# Nanobody substitutions against 7,8-dihydroneopterin aldolase

A glutamate flanked by arginines on a helix marks this site on 7,8-dihydroneopterin aldolase, from the Bacteroidota/Chlorobiota group. The binder is a 121-residue nanobody. All structures and binding changes here are computed predictions, not laboratory observations.

Target: MSLGTVRLINAVFYAHHGVMQEEHRIGGRYEVDVSVDLDFKAAAESDDLSRTVDYERIYRLVQELVTRNRFYLIEKLAYLIAQRVLDAYACVQGIEVTVRKPNPPVGGPCDRAEAVYRYRRVGEPA

Starting nanobody: EVQLVESGGGVVQPGGSLRLSCAASGFTFSVYSMYWYRQAAGIERELIARISWFGKLNYVDSVKGRFTISRDNSENTMYLQMNSLRAEDTGLYYCAAENPGLGDPEGIGYWGQGTLVTVSS

Backbone model:
């Protein structure tokens, strides 16, 4: 068995997360990566979307989660995205979700803050 | 703004059928789990059927085999096909959508106004 990876890289949104009052009022830029590991051999051999993850639907899910909520923690956002993808796709053996906040309000120069959520299913093949 | 508009309610005899529709707007319907609730006179609203954003279905025991929930993401519409209707199915039927937070297991974020179903001879 070999695993492949499907990724959505640097999906960009403007939203109002964070603990700072200014963050909730003004908003900011958020960047999201979603990387899933699965055996997509059957989908590749048959050119069949139903046998793999649909990254367009994952993008729309991420868009709704990021833009319709105001969470304190970007960790919550990363976790929630991962859980929704895992619930929808039993074939996913592993997932990594990264949420980045460039130019974070930390009181000095800092390129970005990020949360990375990683999960791998134990023992059961898809 | 988010809107859920139910239609298809009416008066029907026992054993009859109705199909309810819920037209949704103001959010990305295809990634929301959706629900039908009903409310009989003097009783709290009760969940009767759920369809997840990826198509998993759940029903309460009293409607299993008689009711079928479905969705058409291209039309932003959820349906409830109700067959073999009984007098106890009489009530106001509500469309509902999950809380936008998505991790809140009890949260309904949006409700329709309801459509009345009356089962009587």
């Amino acid at each position: 068995m070999s695993l492949g990876t499907v990724r959505l890289i640097n999906a960009v949104f403007y939203a109002h997360h964070g603990v700072m009052q200014e963050e909730h009022r003004i908003g900011g830029r958020y960047e999201v990566d979603v990387s899933v590991d699965l055996d997509f051999k059957a989908a590749a051999e048959s050119d069949d979307l139903s046998r793999t993850v649909d990254y367009e639907r994952i993008y729309r899910l991420v868009q709704e989660l990021v833009t319709r909520n105001r969470f304190y923690l970007i960790e919550k956002l990363a976790y929630l995205i991962a859980q929704r993808v895992l619930d929808a796709y039993a074939c996913v053996q592993g997932i990594e979700v990264t949420v980045r906040k460039p130019n974070p309000p930390v009181g000095g120069p800092c390129d970005r803050a990020e949360a990375v959520y990683r999960y791998r299913r134990v023992g059961e093949p898809a | 703004e988010v809107q859920l508009v139910e239609s298809g309610g009416g008066v029907v005899q026992p054993g009859g059928s109705l199909r309810l529709s819920c037209a949704a707007s103001g959010f990305t319907f295809s990634v929301y789990s959706m629900y039908w609730y009903r409310q009989a006179a003097g009783i709290e609203r009760e969940l009767i059927a759920r369809i997840s954003w990826f198509g998993k279905l759940n029903y309460v025991d009293s409607v299993k085999g008689r009711f079928t929930i479905s969705r058409d993401n291209s039309e932003n519409t959820m349906y409830l096909q109700m067959n073999s209707l009984r007098a106890e199915d009489t009530g106001l039927y509500y469309c509902a959508a999950e809380n936008p937070g998505l991790g809140d297991p009890e949260g309904i974020g949006y409700w329709g106004q309801g459509t009345l179903v009356t089962v009587s001879s």

Numbering is sequential along each chain and follows no antibody scheme. Each variant is compared with the reference, the best design so far, initially the starting nanobody.

## p.Trp53Leu

Binder Trp53, in CDR2, rests against target Arg57, Leu61, Arg84 and Ala88, with a backbone hydrogen bond to Arg57. Can leucine replace it without losing binding?

Prediction: No, binding likely drops sharply. No reliable pose emerges, perhaps because leucine cannot span the surface that tryptophan covers.

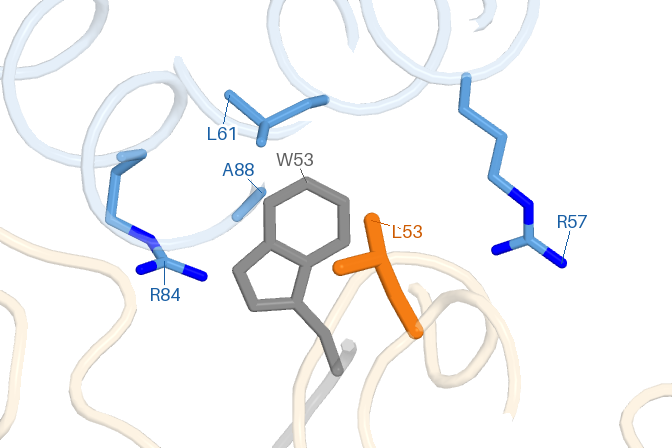
p.Trp53Leu, with the old side chain gray, the new one orange, and target Arg57, Leu61, Arg84 and Ala88 blue. Only one of the repeated predictions is pictured each time, with dashes for its possible hydrogen bonds; only those that persist from model to model count as bonds in the text.

## p.Trp53Arg

Arginine replaces the same tryptophan, beside target Arg57 and Arg84. Where does this variant land relative to the reference?

Prediction: Far below it, with no dependable pose. A positive charge probably fits poorly between two arginines and over nonpolar Leu61.

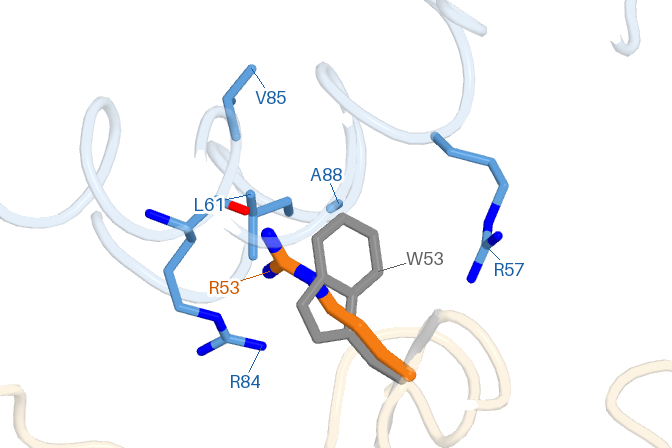
p.Trp53Arg overlaid on the reference pose, with target Arg57, Leu61, Arg84 and Ala88.

## p.Phe54Lys

Binder Phe54, also in CDR2, lies against target Asp87 and Ala88. True or false: lysine here would favor binding.

Prediction: False; it would strongly disfavor binding, and the pose becomes uncertain. Lysine could in principle pair with Asp87, but the ring's packing seems to matter more.

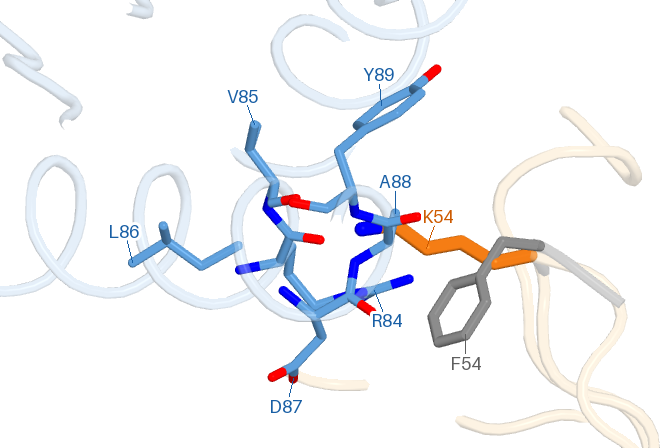
p.Phe54Lys overlaid on the reference pose, near target Asp87 and Ala88.

## p.Tyr32His

Binder Tyr32, in CDR1, leans on and hydrogen-bonds to the target's flanked glutamate, Glu64. Claim: the histidine variant binds better than the reference. Agree or disagree?

Prediction: Disagree; it should bind far worse, and cannot be placed confidently. The shorter histidine may fail to reach Glu64.

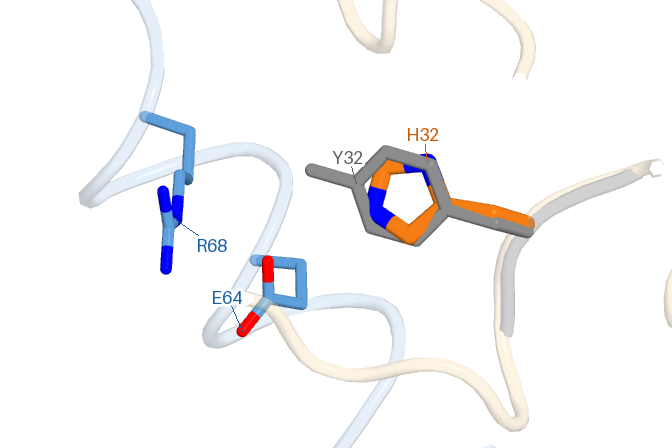
p.Tyr32His overlaid on the reference pose, with target Glu64 and Arg68.

## p.Thr28Arg

Binder Thr28, in CDR1, touches target Arg60 and Glu64 and hydrogen-bonds to the latter. Does the arginine variant bind more tightly than the reference?

Prediction: No, much less tightly, with no trustworthy pose. Crowding or repulsion from Arg60 may outweigh any attraction to Glu64.

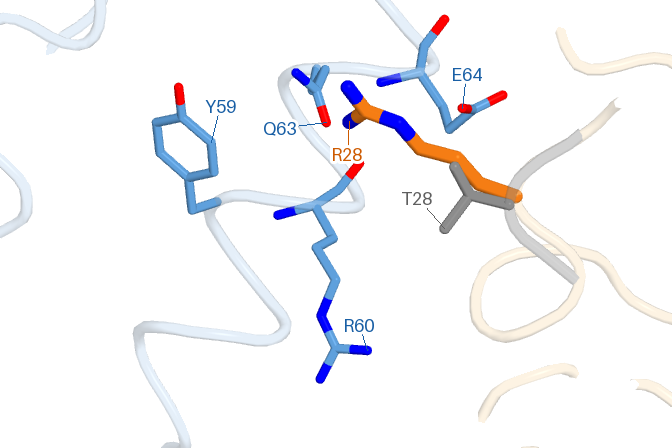
p.Thr28Arg overlaid on the reference pose, with target Arg60, Gln63 and Glu64.

## p.Thr28Lys

Lysine is slimmer than arginine. Can it take the threonine's place against target Arg60 and Glu64 without costing binding?

Prediction: No, binding likely falls steeply, and placement is again uncertain. Both results suggest that long, positive side chains are unsuitable beside Arg60.

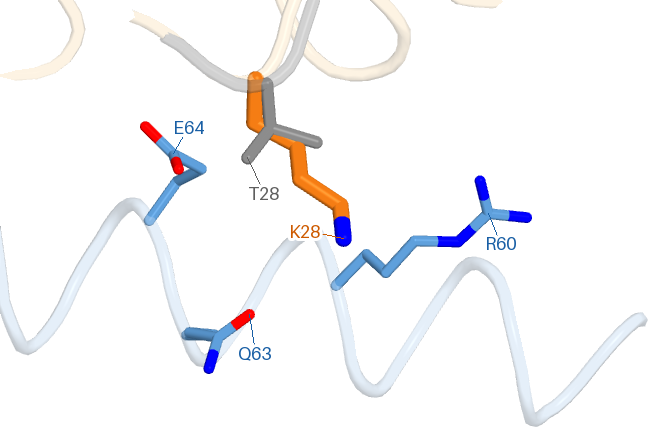
p.Thr28Lys overlaid on the reference pose, with target Arg60, Gln63 and Glu64.

## p.Trp53Phe

Phenylalanine keeps an aromatic ring where binder Trp53 meets target Arg57, Leu61, Arg84 and Ala88. Where does this variant land?

Prediction: Far below the reference, without a convincing pose. Aromatic character alone appears insufficient, pointing to the size and shape of tryptophan's double ring.

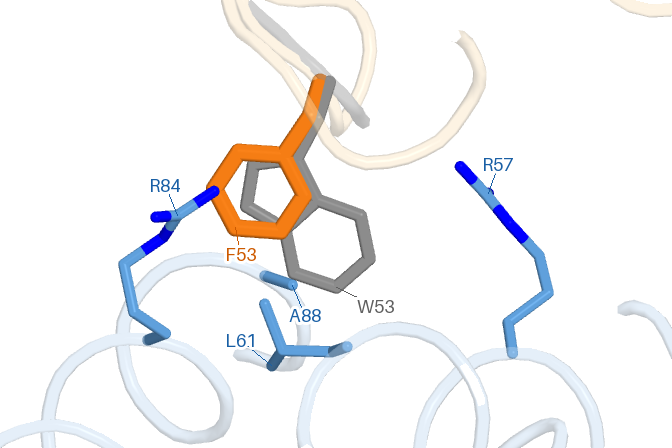
p.Trp53Phe overlaid on the reference pose, with target Arg57, Leu61, Arg84 and Ala88.

## p.Gly101Gln

Binder Gly101, in CDR3, makes a backbone hydrogen bond to Asn69 in a target loop. True or false: glutamine here would favor binding.

Prediction: False; binding would be about the same. Gln101 hydrogen-bonds to Asn69 and rests against it and target Phe71. The cost of ordering a flexible side chain may cancel these gains, and glycine stays.

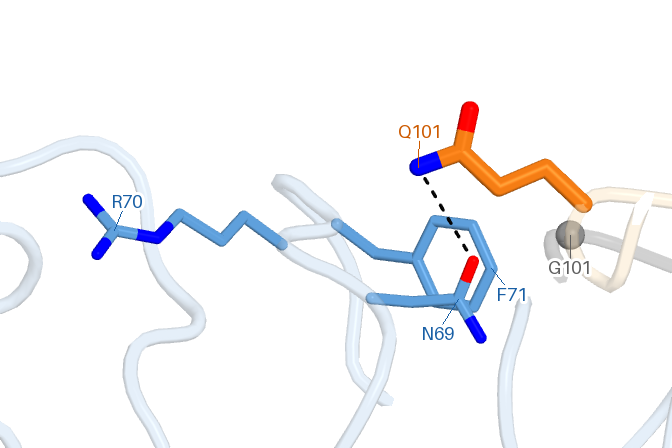
p.Gly101Gln, with target Asn69, Arg70 and Phe71.

## p.Tyr32Arg

Arginine puts a positive charge where binder Tyr32 contacts target Glu64. Claim: this variant is the better binder. Agree or disagree?

Prediction: Disagree; it should bind far worse. No reliable pose supports a salt bridge, and opposite charge apparently cannot replace the tyrosine's fit.

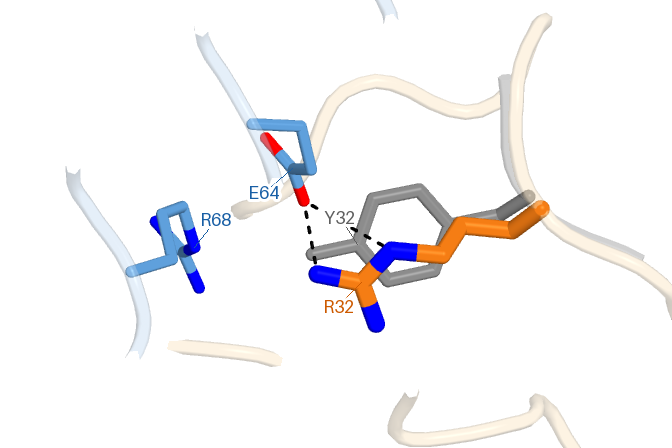
p.Tyr32Arg, with target Glu64 and Arg68.

## p.Tyr32Glu

Glutamate instead brings a negative charge to the tyrosine's position against target Glu64. Does this variant bind more tightly?

Prediction: No, much less tightly, and its pose is unresolved. Repulsion may contribute, but losses with histidine, arginine and glutamate alike suggest that the hydroxyl-bearing ring itself matters.

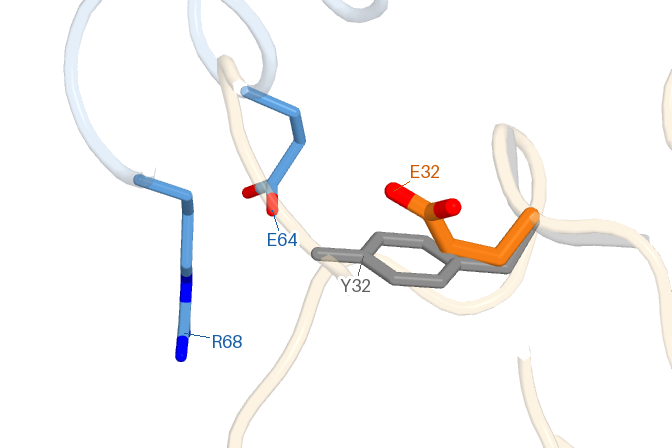
p.Tyr32Glu overlaid on the reference pose, with target Glu64 and Arg68.

## p.Leu102Ser

Binder Leu102, in CDR3, only grazes target Leu80. Can serine go here without sacrificing binding?

Prediction: Yes, binding should improve. Ser102 makes no consistent target contact, so contacts do not explain the gain. Removing a poorly buried hydrophobic group may help the loop. This variant becomes the reference.

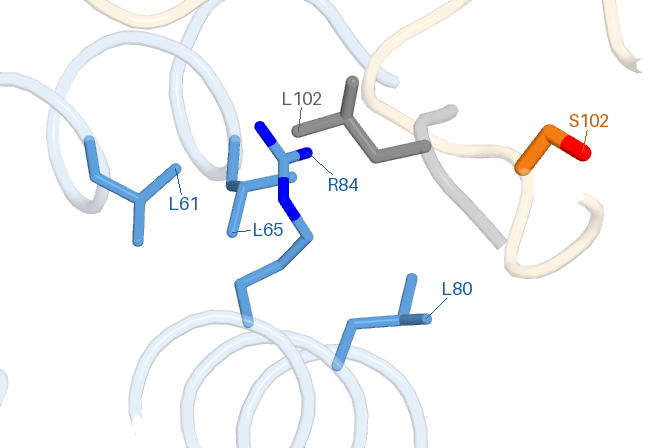
p.Leu102Ser, with target Leu61, Leu65, Leu80 and Arg84.

## p.Gly103Met

Binder Gly103, next along CDR3, has only marginal contact with target Leu80. Where does the methionine variant land relative to the new reference?

Prediction: Above it. Met103 settles against target Tyr79 and Leu80, and covering these largely nonpolar side chains plausibly explains the gain. Target Arg84 also acquires backbone hydrogen bonds with binder Pro100 and Ser102, while losing one with Val31. The reference now carries p.Leu102Ser/p.Gly103Met.

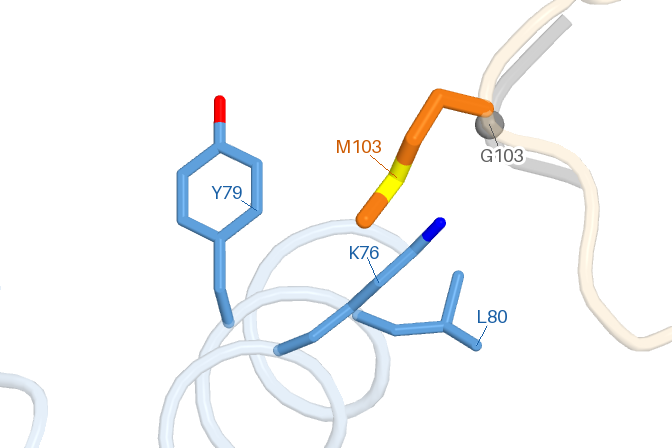
p.Gly103Met, with target Lys76, Tyr79 and Leu80.

## p.Trp53Leu added to p.Leu102Ser/p.Gly103Met

In this reference, binder Trp53 covers target Arg57, Leu61 and Ala88 and keeps its backbone bond to Arg57. True or false: leucine would now favor binding.

Prediction: False; it would strongly disfavor binding, again leaving no credible pose. The altered CDR3 apparently cannot compensate for the missing tryptophan.

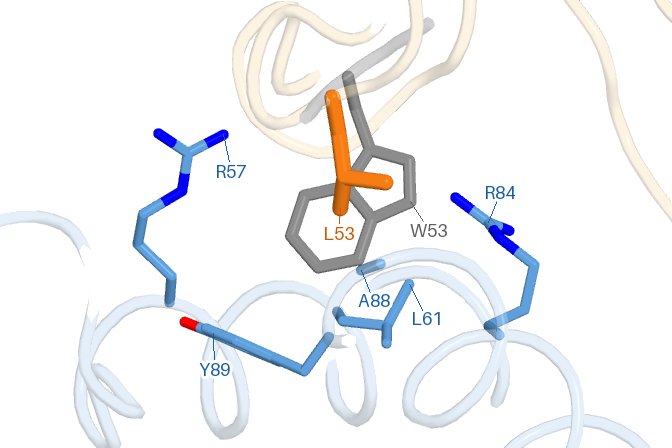
p.Trp53Leu, with target Arg57, Leu61, Arg84, Ala88 and Tyr89.

## p.Asn99Val

Binder Asn99, in CDR3, just brushes target Arg84. Claim: the valine variant binds better than the reference. Agree or disagree?

Prediction: Disagree; it should bind worse. Val99 only skims target Arg68 and Asn69, and binder Pro100 loses its backbone bond to Arg84. The branched, nonpolar side chain may shift the loop. Asparagine stays.

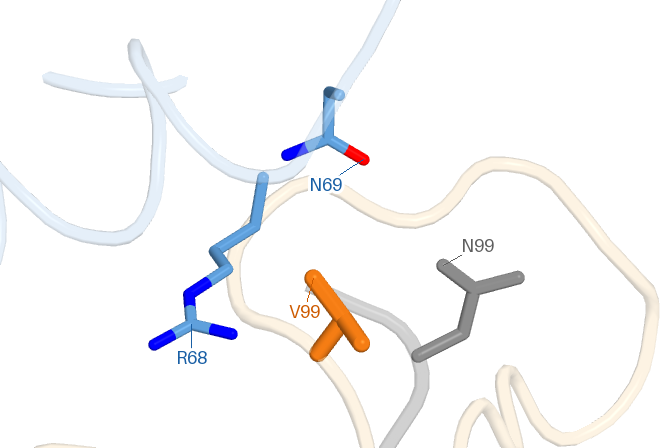
p.Asn99Val, with target Arg68 and Asn69.

## p.Trp53Glu

Glutamate places a negative charge where binder Trp53 meets target Arg57, Leu61 and Ala88. Does this variant bind more tightly?

Prediction: No, far less tightly, with no secure placement. As with the other replacements, losing the broad ring is the likely cause, even though this charge complements Arg57.

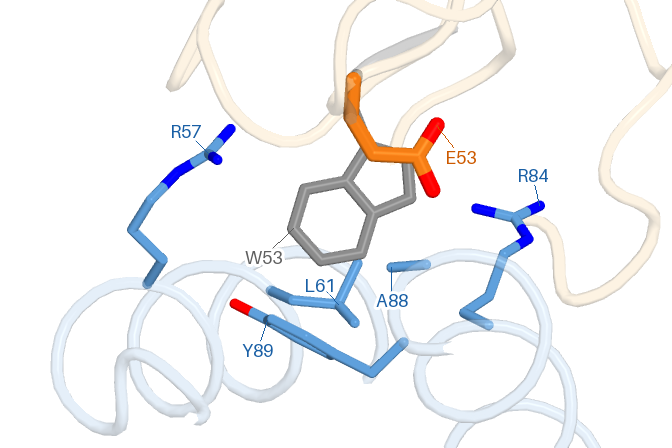
p.Trp53Glu overlaid on the reference pose, with target Arg57, Leu61, Arg84 and Ala88.

## p.Thr28Asp

Binder Thr28 still touches target Arg60 and hydrogen-bonds to Glu64. Can aspartate replace it without losing binding?

Prediction: Yes, binding should improve. Asp28 forms a salt bridge with Arg60 while lying against the like-charged Glu64. Binder Ser30 gains a hydrogen bond to Arg60, and binder Pro100 trades its backbone bond with target Arg84 for one with Asn69. Attraction to Arg60 seems to outweigh repulsion from Glu64, consistent with the losses for arginine and lysine. The substitution is kept.

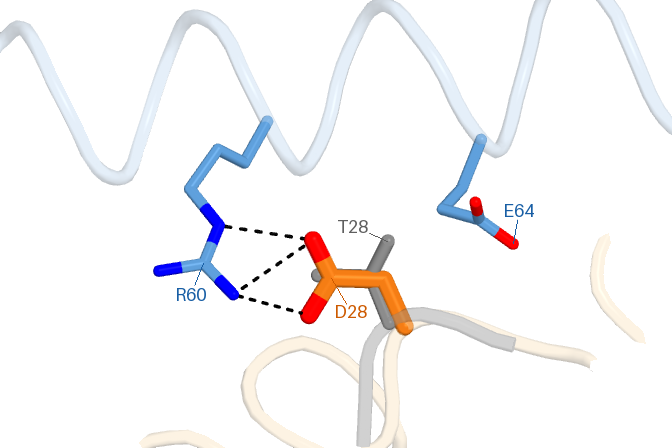
p.Thr28Asp, with target Arg60 and Glu64.

## What this target wants from a binder

The best design overall is p.Thr28Asp/p.Leu102Ser/p.Gly103Met, which has a confidently modelled interface and is predicted to bind far better than the starting nanobody.

Final nanobody: EVQLVESGGGVVQPGGSLRLSCAASGFDFSVYSMYWYRQAAGIERELIARISWFGKLNYVDSVKGRFTISRDNSENTMYLQMNSLRAEDTGLYYCAAENPGSMDPEGIGYWGQGTLVTVSS

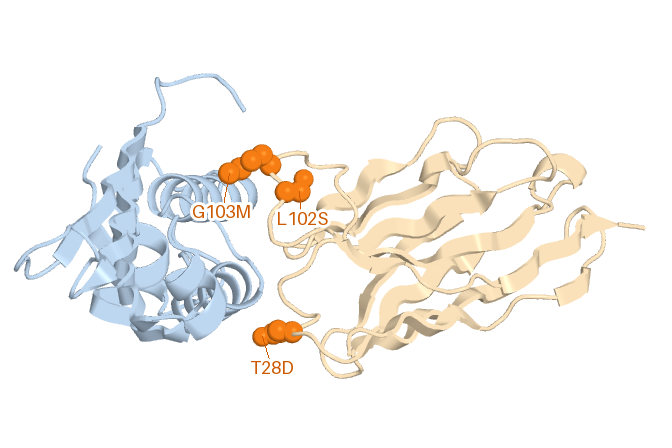
The final complex, with the target pale blue, the binder pale orange, and the side chains of p.Thr28Asp/p.Leu102Ser/p.Gly103Met as orange spheres.

The predictions favor keeping three aromatic binder residues: Tyr32 against target Glu64, Trp53 across Arg57, Leu61 and Ala88, and Phe54 on Asp87 and Ala88. The case for Phe54 rests on a single substitution. At binder position 28, they favor a short acidic side chain that pairs with target Arg60.

In CDR3, they favor small, polar Ser102 and hydrophobic Met103, which reaches target Tyr79 and Leu80. Position 101 accepts glycine or glutamine. In the final model, binder Asn99 and Ser102 make backbone bonds to target Arg84, and Pro100 and Gly101 to target Asn69. Binder Glu98 forms a salt bridge with Arg84, although no variant tests it.

The predictions argue against long, positive side chains at binder position 28, valine at 99, a smaller residue at 53, and trading an interface aromatic for a charge, even one that looks complementary.